The target is N-acylglucosamine-6-phosphate 2-epimerase from an unclassified Ferrovum, possibly a single domain of it.

Target sequence: MLVSTFMVGIHHLNDAKLARQHGAQLIEAIHPTDSQSCMSLSELRLITKEFEDVCPVGAFCGEIPLESARWIEAIETLSAAAVDIIMLPIRPPGNLVSVLADTSHLTDLYPTCAVINPDHLPTELSMETLIAAIGGCHWMGICIELDHTLNEAELRALQGWIELIHESDLMAGLSVKQRDEELNTLEADFIRLPLAQLIS

Starting nanobody, numbered sequentially along the chain: EVQLVESGGGLVQPGGSLRLSCVGSGRFKYAYYTGWYRQAPGQEPEFLARIRGIRTIRYADSVKGRFTISRDLAKSTVYLQMDYLKPEDTAVYYCNARGFFSSDEAWGQGTQVTVSS

Predicted structure:
Amino acid sequence: MLVSTFMVGIHHLNDAKLARQHGAQLIEAIHPTDSQSCMSLSELRLITKEFEDVCPVGAFCGEIPLESARWIEAIETLSAAAVDIIMLPIRPPGNLVSVLADTSHLTDLYPTCAVINPDHLPTELSMETLIAAIGGCHWMGICIELDHTLNEAELRALQGWIELIHESDLMAGLSVKQRDEELNTLEADFIRLPLAQLIS
Amino acid sequence: EVQLVESGGGLVQPGGSLRLSCVGSGRFKYAYYTGWYRQAPGQEPEFLARIRGIRTIRYADSVKGRFTISRDLAKSTVYLQMDYLKPEDTAVYYCNARGFFSSDEAWGQGTQVTVSS
């Protein structure tokens, strides 16, 4: 039986403490009400200070359009708070090549995972092409969002994508809304889930 | 599998410098923390320095001001720059790391540093 590594989404310091009590190996700070913002610098600093030498603290950058300069500002906030991992959503179709080039100086300095969703890709862009494009840059990993329970064919496709991510020397994460033990048979490096799914 | 590889050890005169490297692979390519320890014969291992992320650094008092830890994320490498070396710094130097997605620590096999005339 494989034991999954959990990265648990939290909104406040007390959530992070609860997640740790229930076995979260990593915590991910997410703005409590505004999906387009990262958590505030002051709250992030409370969390990173509390968990210094306890566990890694990641943070979600926010659902910021790829062409907007605001993701750069979000990354600077996360850096200033000493967040250990930046979770950055990549939402094609923006100008993917230009955006990846613009992030390279920060991803060379700070561990960053791309968050991508197969269900939201434009029809002309495959997951394989997107993985290859990200793998040509200096990213820590790719986290794949799963919006539904997968059938067998979808699980095989997912395993193929995990293999491609690993062949690009990247870490592979799976982001779920509900705990799904069938994902434990895959060779992902971590499972990203909401706090409610860890404590249930 | 080889997870951490140290290099850069050797023989150096008192007052000299060496730069040690620790290269991580696999789950330790992006370490949550990387630290340096040393062990002289017949002694307990001594903590020297640790880096978490790109800016959270801690040094043992015995080496503060002489040793500098740094990280090159693109090369998955953590360095220990050792300046003003003394005969007392003679030891086997080890790096140790914990990955972001694993609770397990890994240790390198060590690199010998010898400071003598």

Nothing here has been measured: every structure and every effect on binding is a computed prediction.

What happens when the nanobody takes Y32W in CDR1 and R52K in CDR2?

Prediction: The variant ranks higher and becomes the parent sequence. Tyr32 lies against target Cys55, Pro56 and Asp84, hydrogen-bonding to the Cys55 backbone. Trp32 extends that coverage to Asp53 and Val54 and bonds to Asp84 instead. Lys52 trades arginine's salt bridge with target Asp84 for a hydrogen bond to the Glu52 backbone. The broader ring may contribute, but this step cannot separate the swaps.

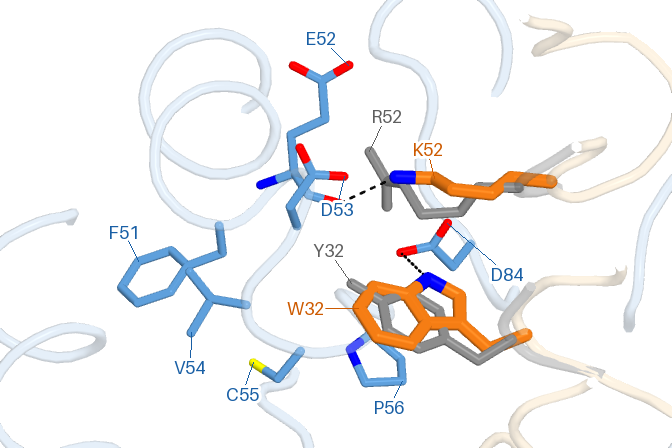
Y32W and R52K near target Glu52, Cys55, Pro56 and Asp84, with old side chains gray, new ones orange and target residues blue. These views use one predicted model apiece and draw its polar contacts as dashes; the description keeps to bonds found in a majority of the models.

What do T56I in CDR2 and F100Y in CDR3 do?

Prediction: The ranking is essentially unchanged, and the parent sequence stays. Ile56 reaches target Glu52, where threonine has no lasting contact. Tyr100 covers the same target residues as phenylalanine (Pro56, Asp84, Ile85, Pro111 and Met140), so this largely nonpolar patch seems to accept either ring.

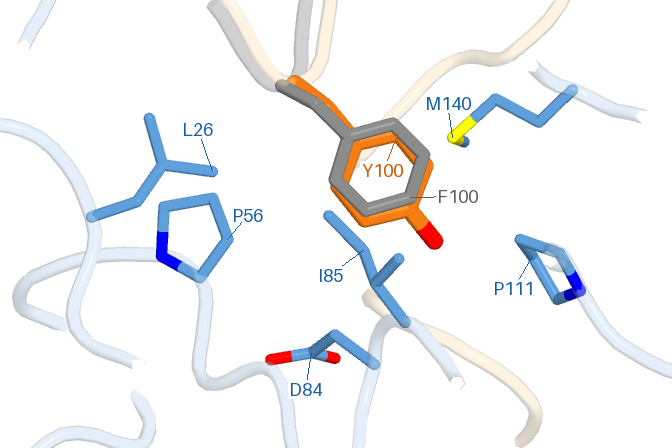
F100Y beside target Pro56, Asp84, Ile85 and Met140.

How do K29R and W32R, both in CDR1, fare?

Prediction: The effect is strongly negative, and both are dropped. Arg29 keeps lysine's backbone bond to target Asp169 but loses the salt bridge. Arg32 pairs with target Asp84 and bonds to nearby backbone, yet gives up tryptophan's packing on Asp53 and Val54. Added polar contacts may be a poor substitute for a broad ring, though either swap could be responsible.

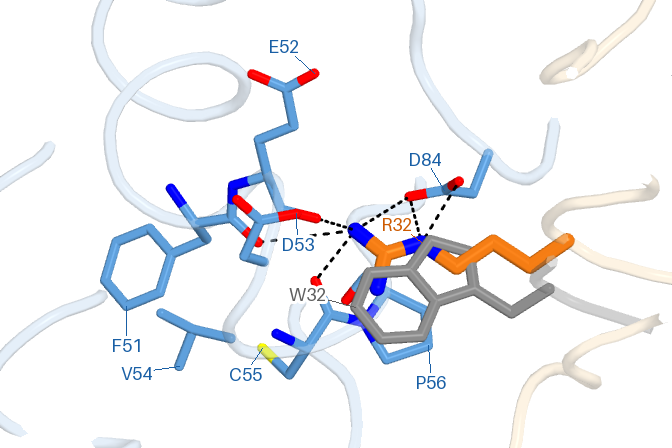
W32R among target Phe51, Glu52, Cys55 and Asp84.

What follows from combining W32F, R55L and F101D?

Prediction: The variant ranks far lower, with no reliable placement on the target. In the parent sequence, Trp32 bonds to target Asp84 and CDR2's Arg55 to Tyr110, which neither replacement side chain can do. CDR3's Phe101 nestles against target Leu26, Met140, Met171 and Phe190. Burying aspartate among such oily groups is plausibly costly, but the step does not isolate it.

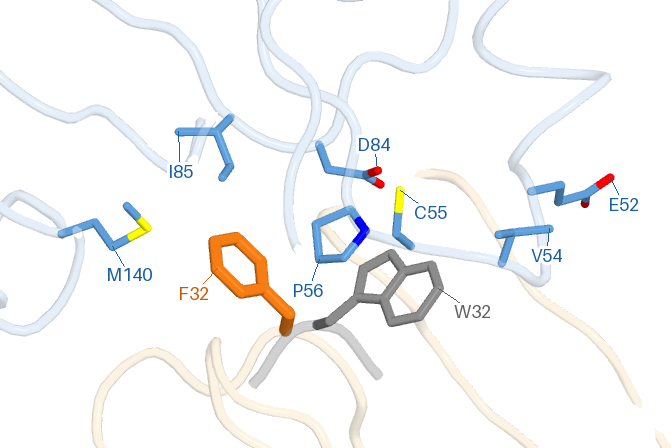
W32F near target Val54, Cys55, Pro56 and Asp84.

What about Y30S in CDR1, together with W32Y and F100Y?

Prediction: These swaps are expected to hurt and are not kept. Ser30 still touches target Met140 but loses tyrosine's bond to the Trp139 backbone. Tyr32 regains its bond to the target's Cys55 backbone while uncovering Asp53 and Val54. Tyr100 adds a bond to the target's Asp84 backbone, which apparently does not offset the smaller CDR1 side chains.

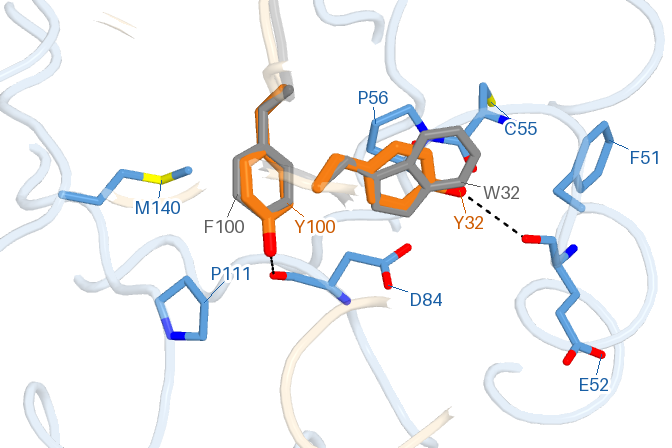
F100Y and W32Y around target Cys55, Pro56, Asp84 and Met140.

What is the effect of A31V in CDR1 with S103P in CDR3?

Prediction: The variant ranks about level, leaving the parent sequence in place. Neither position holds a steady contact before or after, which may explain the tolerance. The binder's Tyr30 moves its backbone bonding from target Trp139 to Asp169 and Leu170.

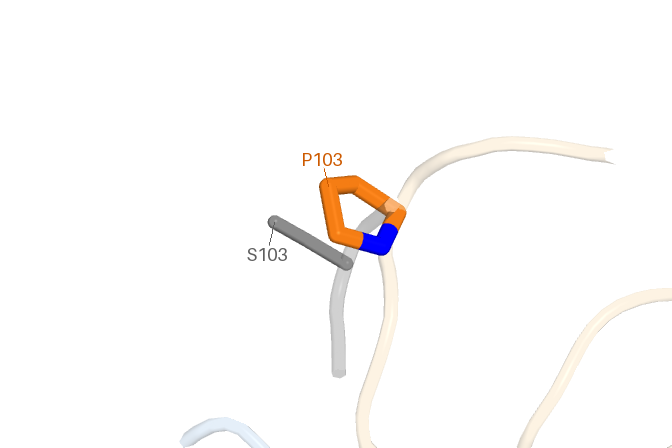
S103P, with no target residue near enough to draw.

How do W32Y and F100Y behave as a pair?

Prediction: The effect is roughly neutral, so neither is adopted. Tyr32 again covers less of the target than tryptophan, and Tyr100 keeps most of phenylalanine's packing, while binder Tyr30 engages target His138. This variant differs from the lower-ranked Y30S, W32Y, F100Y combination only at position 30, suggesting that Tyr30 is useful in this setting.

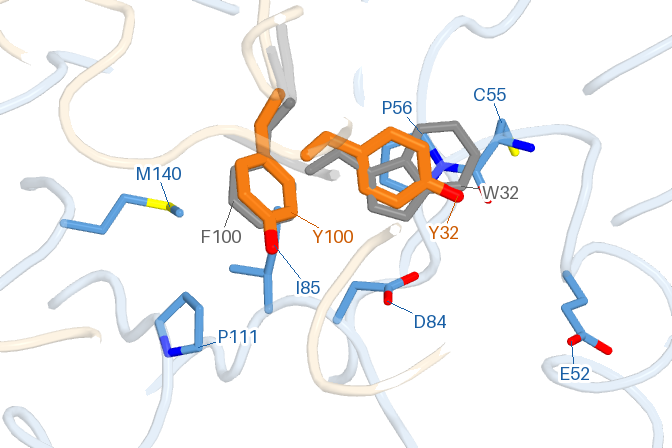
W32Y and F100Y beside target Cys55, Pro56, Asp84 and Ile85.

What comes of Y30S with F100K?

Prediction: The pair is expected to hurt badly, and no dependable binding arrangement emerges. It removes the binder rings that rest on target Met140 from positions 30 and 100. Lysine also brings a charge toward the target's nonpolar Pro56 and Ile85, a likely mismatch, although the new contacts cannot be read.

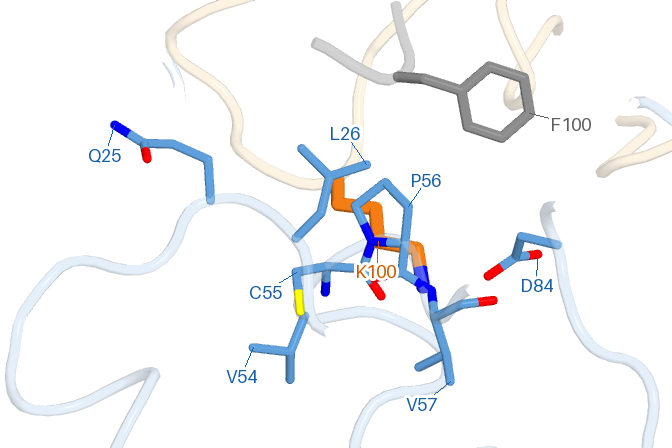
F100K, laid onto the earlier design's pose, near target Leu26, Pro56 and Asp84.

Where do W32Y and F101I leave the design?

Prediction: It ranks lower, and the parent sequence stands. Ile101 keeps contact with target Thr5, Leu26 and Met171 and reaches Asp189, but loses phenylalanine's packing on Met140 and Phe190 and its backbone bond to Thr5. Tyr32 again covers less than tryptophan. Since W32Y is tolerated alongside F100Y, the likelier problem is that isoleucine fills this hydrophobic site less well than a flat ring.

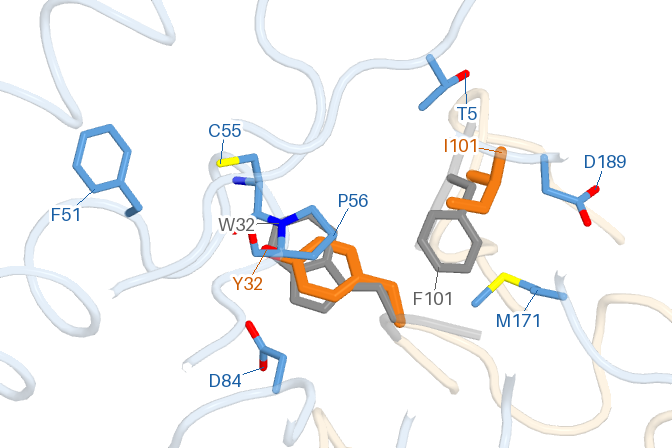
W32Y and F101I with target Thr5, Cys55, Pro56 and Met171.

What if Y30S is paired with R50L in CDR2?

Prediction: The ranking hardly moves, and neither swap is retained. Ser30 only grazes target Pro111 and Met140, and Leu50 loses arginine's salt bridge to target Asp53. However, binder Arg58 now pairs with Asp53, and Lys52 with target Asp84, so neighboring positive charges may compensate. Tyr30 is evidently not always required.

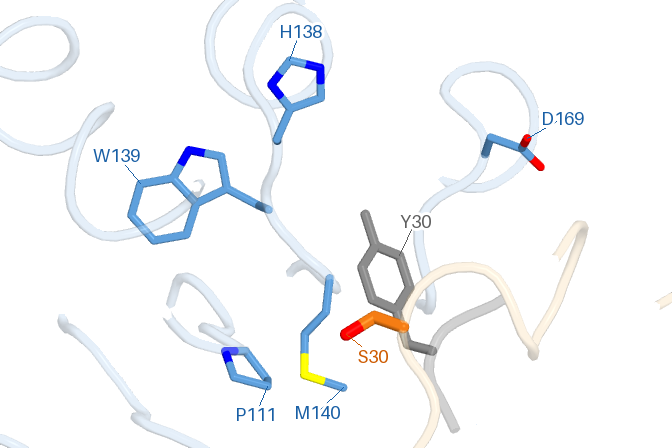
Y30S near target Pro111, Trp139 and Met140.

How does the design respond to R55G and F100R?

Prediction: The effect is negative, and both are discarded. Gly55 loses arginine's hydrogen bond and packing with target Tyr110. Arg100 leaves the patch around target Pro56, Ile85 and Met140 and rests only on Met171. As with lysine, a charged chain seems a poor replacement for the ring, though the loss at position 55 may also count.

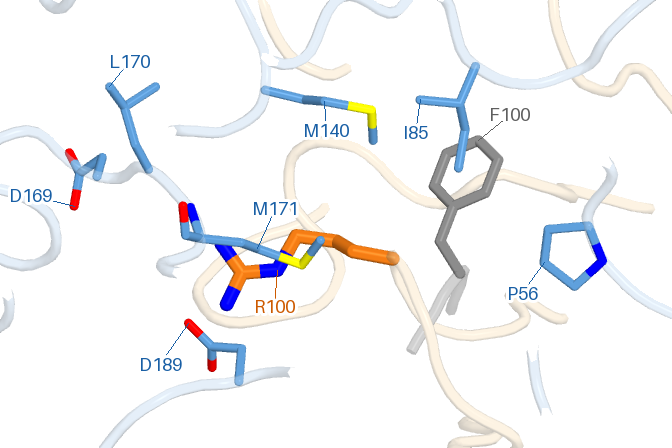
F100R with target Pro56, Ile85, Met140 and Met171.

What do G99F, F100Y and S103P do together in CDR3?

Prediction: They are expected to help, and this variant becomes the parent sequence. Phe99 and Pro103 brush target Gln25, where glycine and serine have no steady contact. Tyr100 trades target Pro111 for Leu26 and bonds to the Asp84 backbone, while binder Arg27 gains a salt bridge to target Asp189. F100Y and S103P appear in earlier neutral steps, so G99F or the combination may matter. Replacing flexible glycine and adding proline could stiffen the loop.

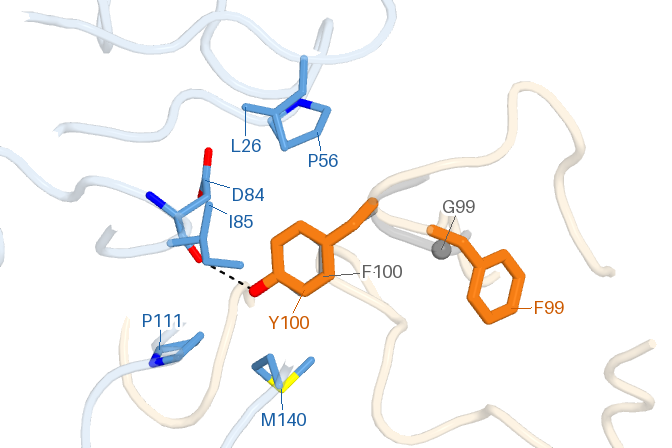
F100Y and G99F near target Leu26, Pro56, Asp84 and Ile85.

What happens with R50Y and R58H on the CDR2 side?

Prediction: The variant ranks lower and is set aside. In the new parent sequence, Arg50 forms salt bridges with target Glu52 and Asp53, and Arg58 with Asp53. Tyr50 offers only a hydrogen bond to Glu52, and His58 makes no lasting contact. Unlike the R50L step, this one leaves neither arginine available, suggesting that the acidic pair favors a positive partner.

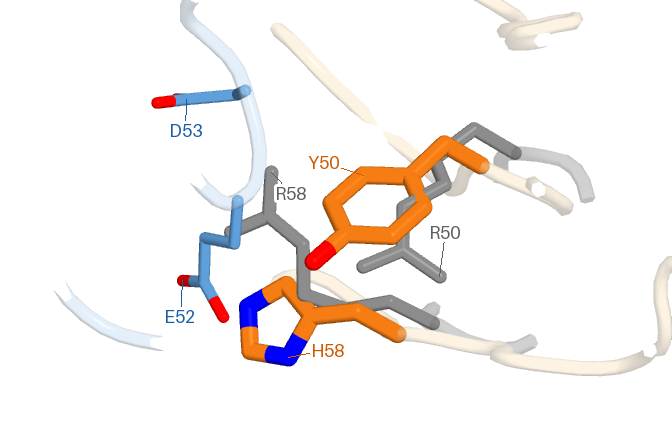
R50Y and R58H beside target Glu52 and Asp53.

How do R27N and W32N in CDR1 fare with R55D?

Prediction: The effect is sharply negative, and none is kept. Asn27 loses the salt bridge to target Asp189 and only skims Asp169. Asn32 retains just Pro56 and Asp84 from tryptophan's footprint on the target, and Asp55 loses arginine's bond to target Tyr110. The binder shifts position, perhaps because it sheds both a large ring and positive charge against an acidic surface.

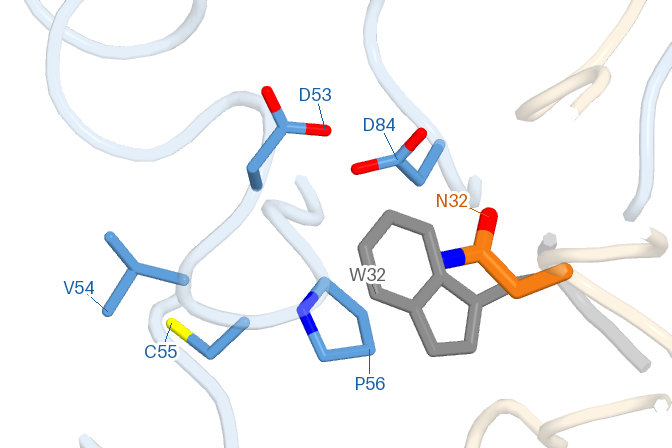
W32N along target Asp53, Val54, Cys55, Pro56 and Asp84.

What results from K52L with the CDR3 swaps R98H and F99W?

Prediction: The design ranks much lower and has no trustworthy docked position, so the parent sequence remains. Leucine cannot reproduce Lys52's salt bridge to target Asp84, and histidine may be too short for Arg98's bond to the target's Asp53 backbone. Tryptophan adds bulk where Phe99 lightly meets target Gln25. Any of these could contribute.

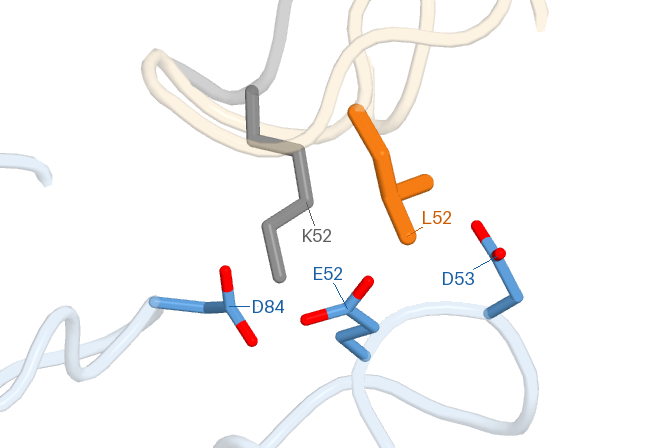
K52L near target Glu52, Asp53 and Asp84.

What about T56I with D104N in CDR3?

Prediction: The effect is positive, and both swaps are carried forward. Ile56 settles against target Ala82, a nonpolar contact that threonine lacks, and binder Tyr30 gains a hydrogen bond to target Asp169. Position 104 has no steady contact either way, though removing its negative charge may suit this acidic site. T56I shows no gain in its earlier pairing with F100Y, so it cannot take sole credit.

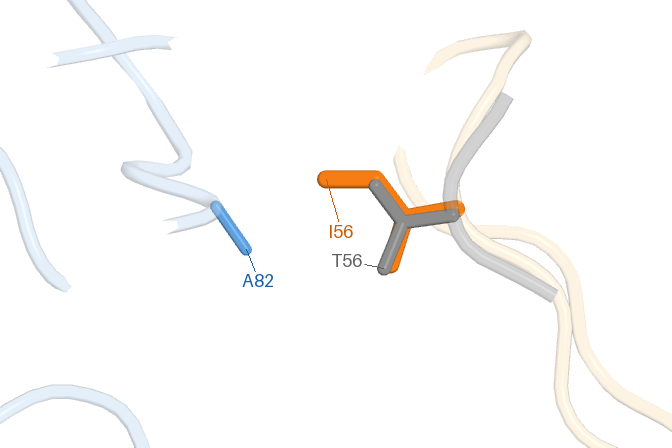
T56I beside target Ala82.

This variant is the best overall, ranking far higher than the start with a confidently modelled interface. It carries Y32W, R52K, T56I, G99F, F100Y, S103P and D104N.

Final sequence: EVQLVESGGGLVQPGGSLRLSCVGSGRFKYAWYTGWYRQAPGQEPEFLARIKGIRIIRYADSVKGRFTISRDLAKSTVYLQMDYLKPEDTAVYYCNARFYFSPNEAWGQGTQVTVSS

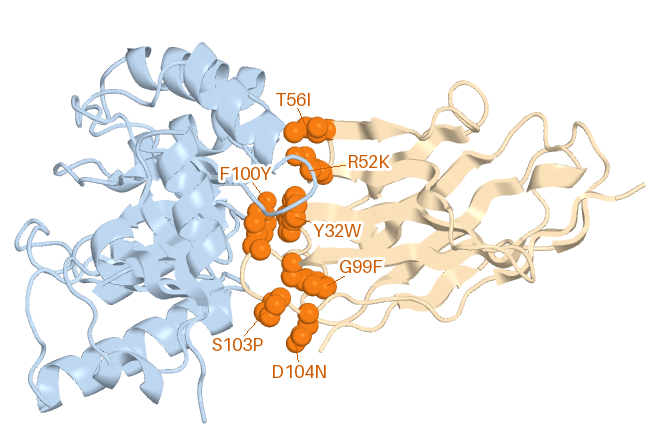
The whole final complex, with the target pale blue, the binder pale orange and side chains that differ from the start as orange spheres.

What does this target want from a binder?

The predictions favor aromatic side chains at the center of the interface. Binder position 32 suits tryptophan, or in some settings tyrosine, over target Asp53 through Pro56 and Asp84. Position 100 suits tyrosine or phenylalanine against target Pro56, Ile85 and Met140, and position 101 suits phenylalanine against Leu26, Met171 and Phe190. Binder Tyr30 near target Met140 helps in some combinations, while Ile56 adds packing on target Ala82 and the CDR3 backbone bonds to target Thr5 and Gln25.

Around these rings, the predictions favor positive charges facing the target's acids: binder Arg27 with Asp189, Lys29 with Asp169, Arg50 with Glu52 and Asp53, Arg58 with Asp53, and Lys52 with Asp84. Binder Arg55 at target Tyr110 and Arg98 at the target's Asp53 backbone also look worth keeping. The changes to avoid are charged residues at binder positions 32, 100 or 101, small or non-aromatic replacements for those rings, and removing several positive charges at once. Because every step combines swaps, these preferences remain inferences.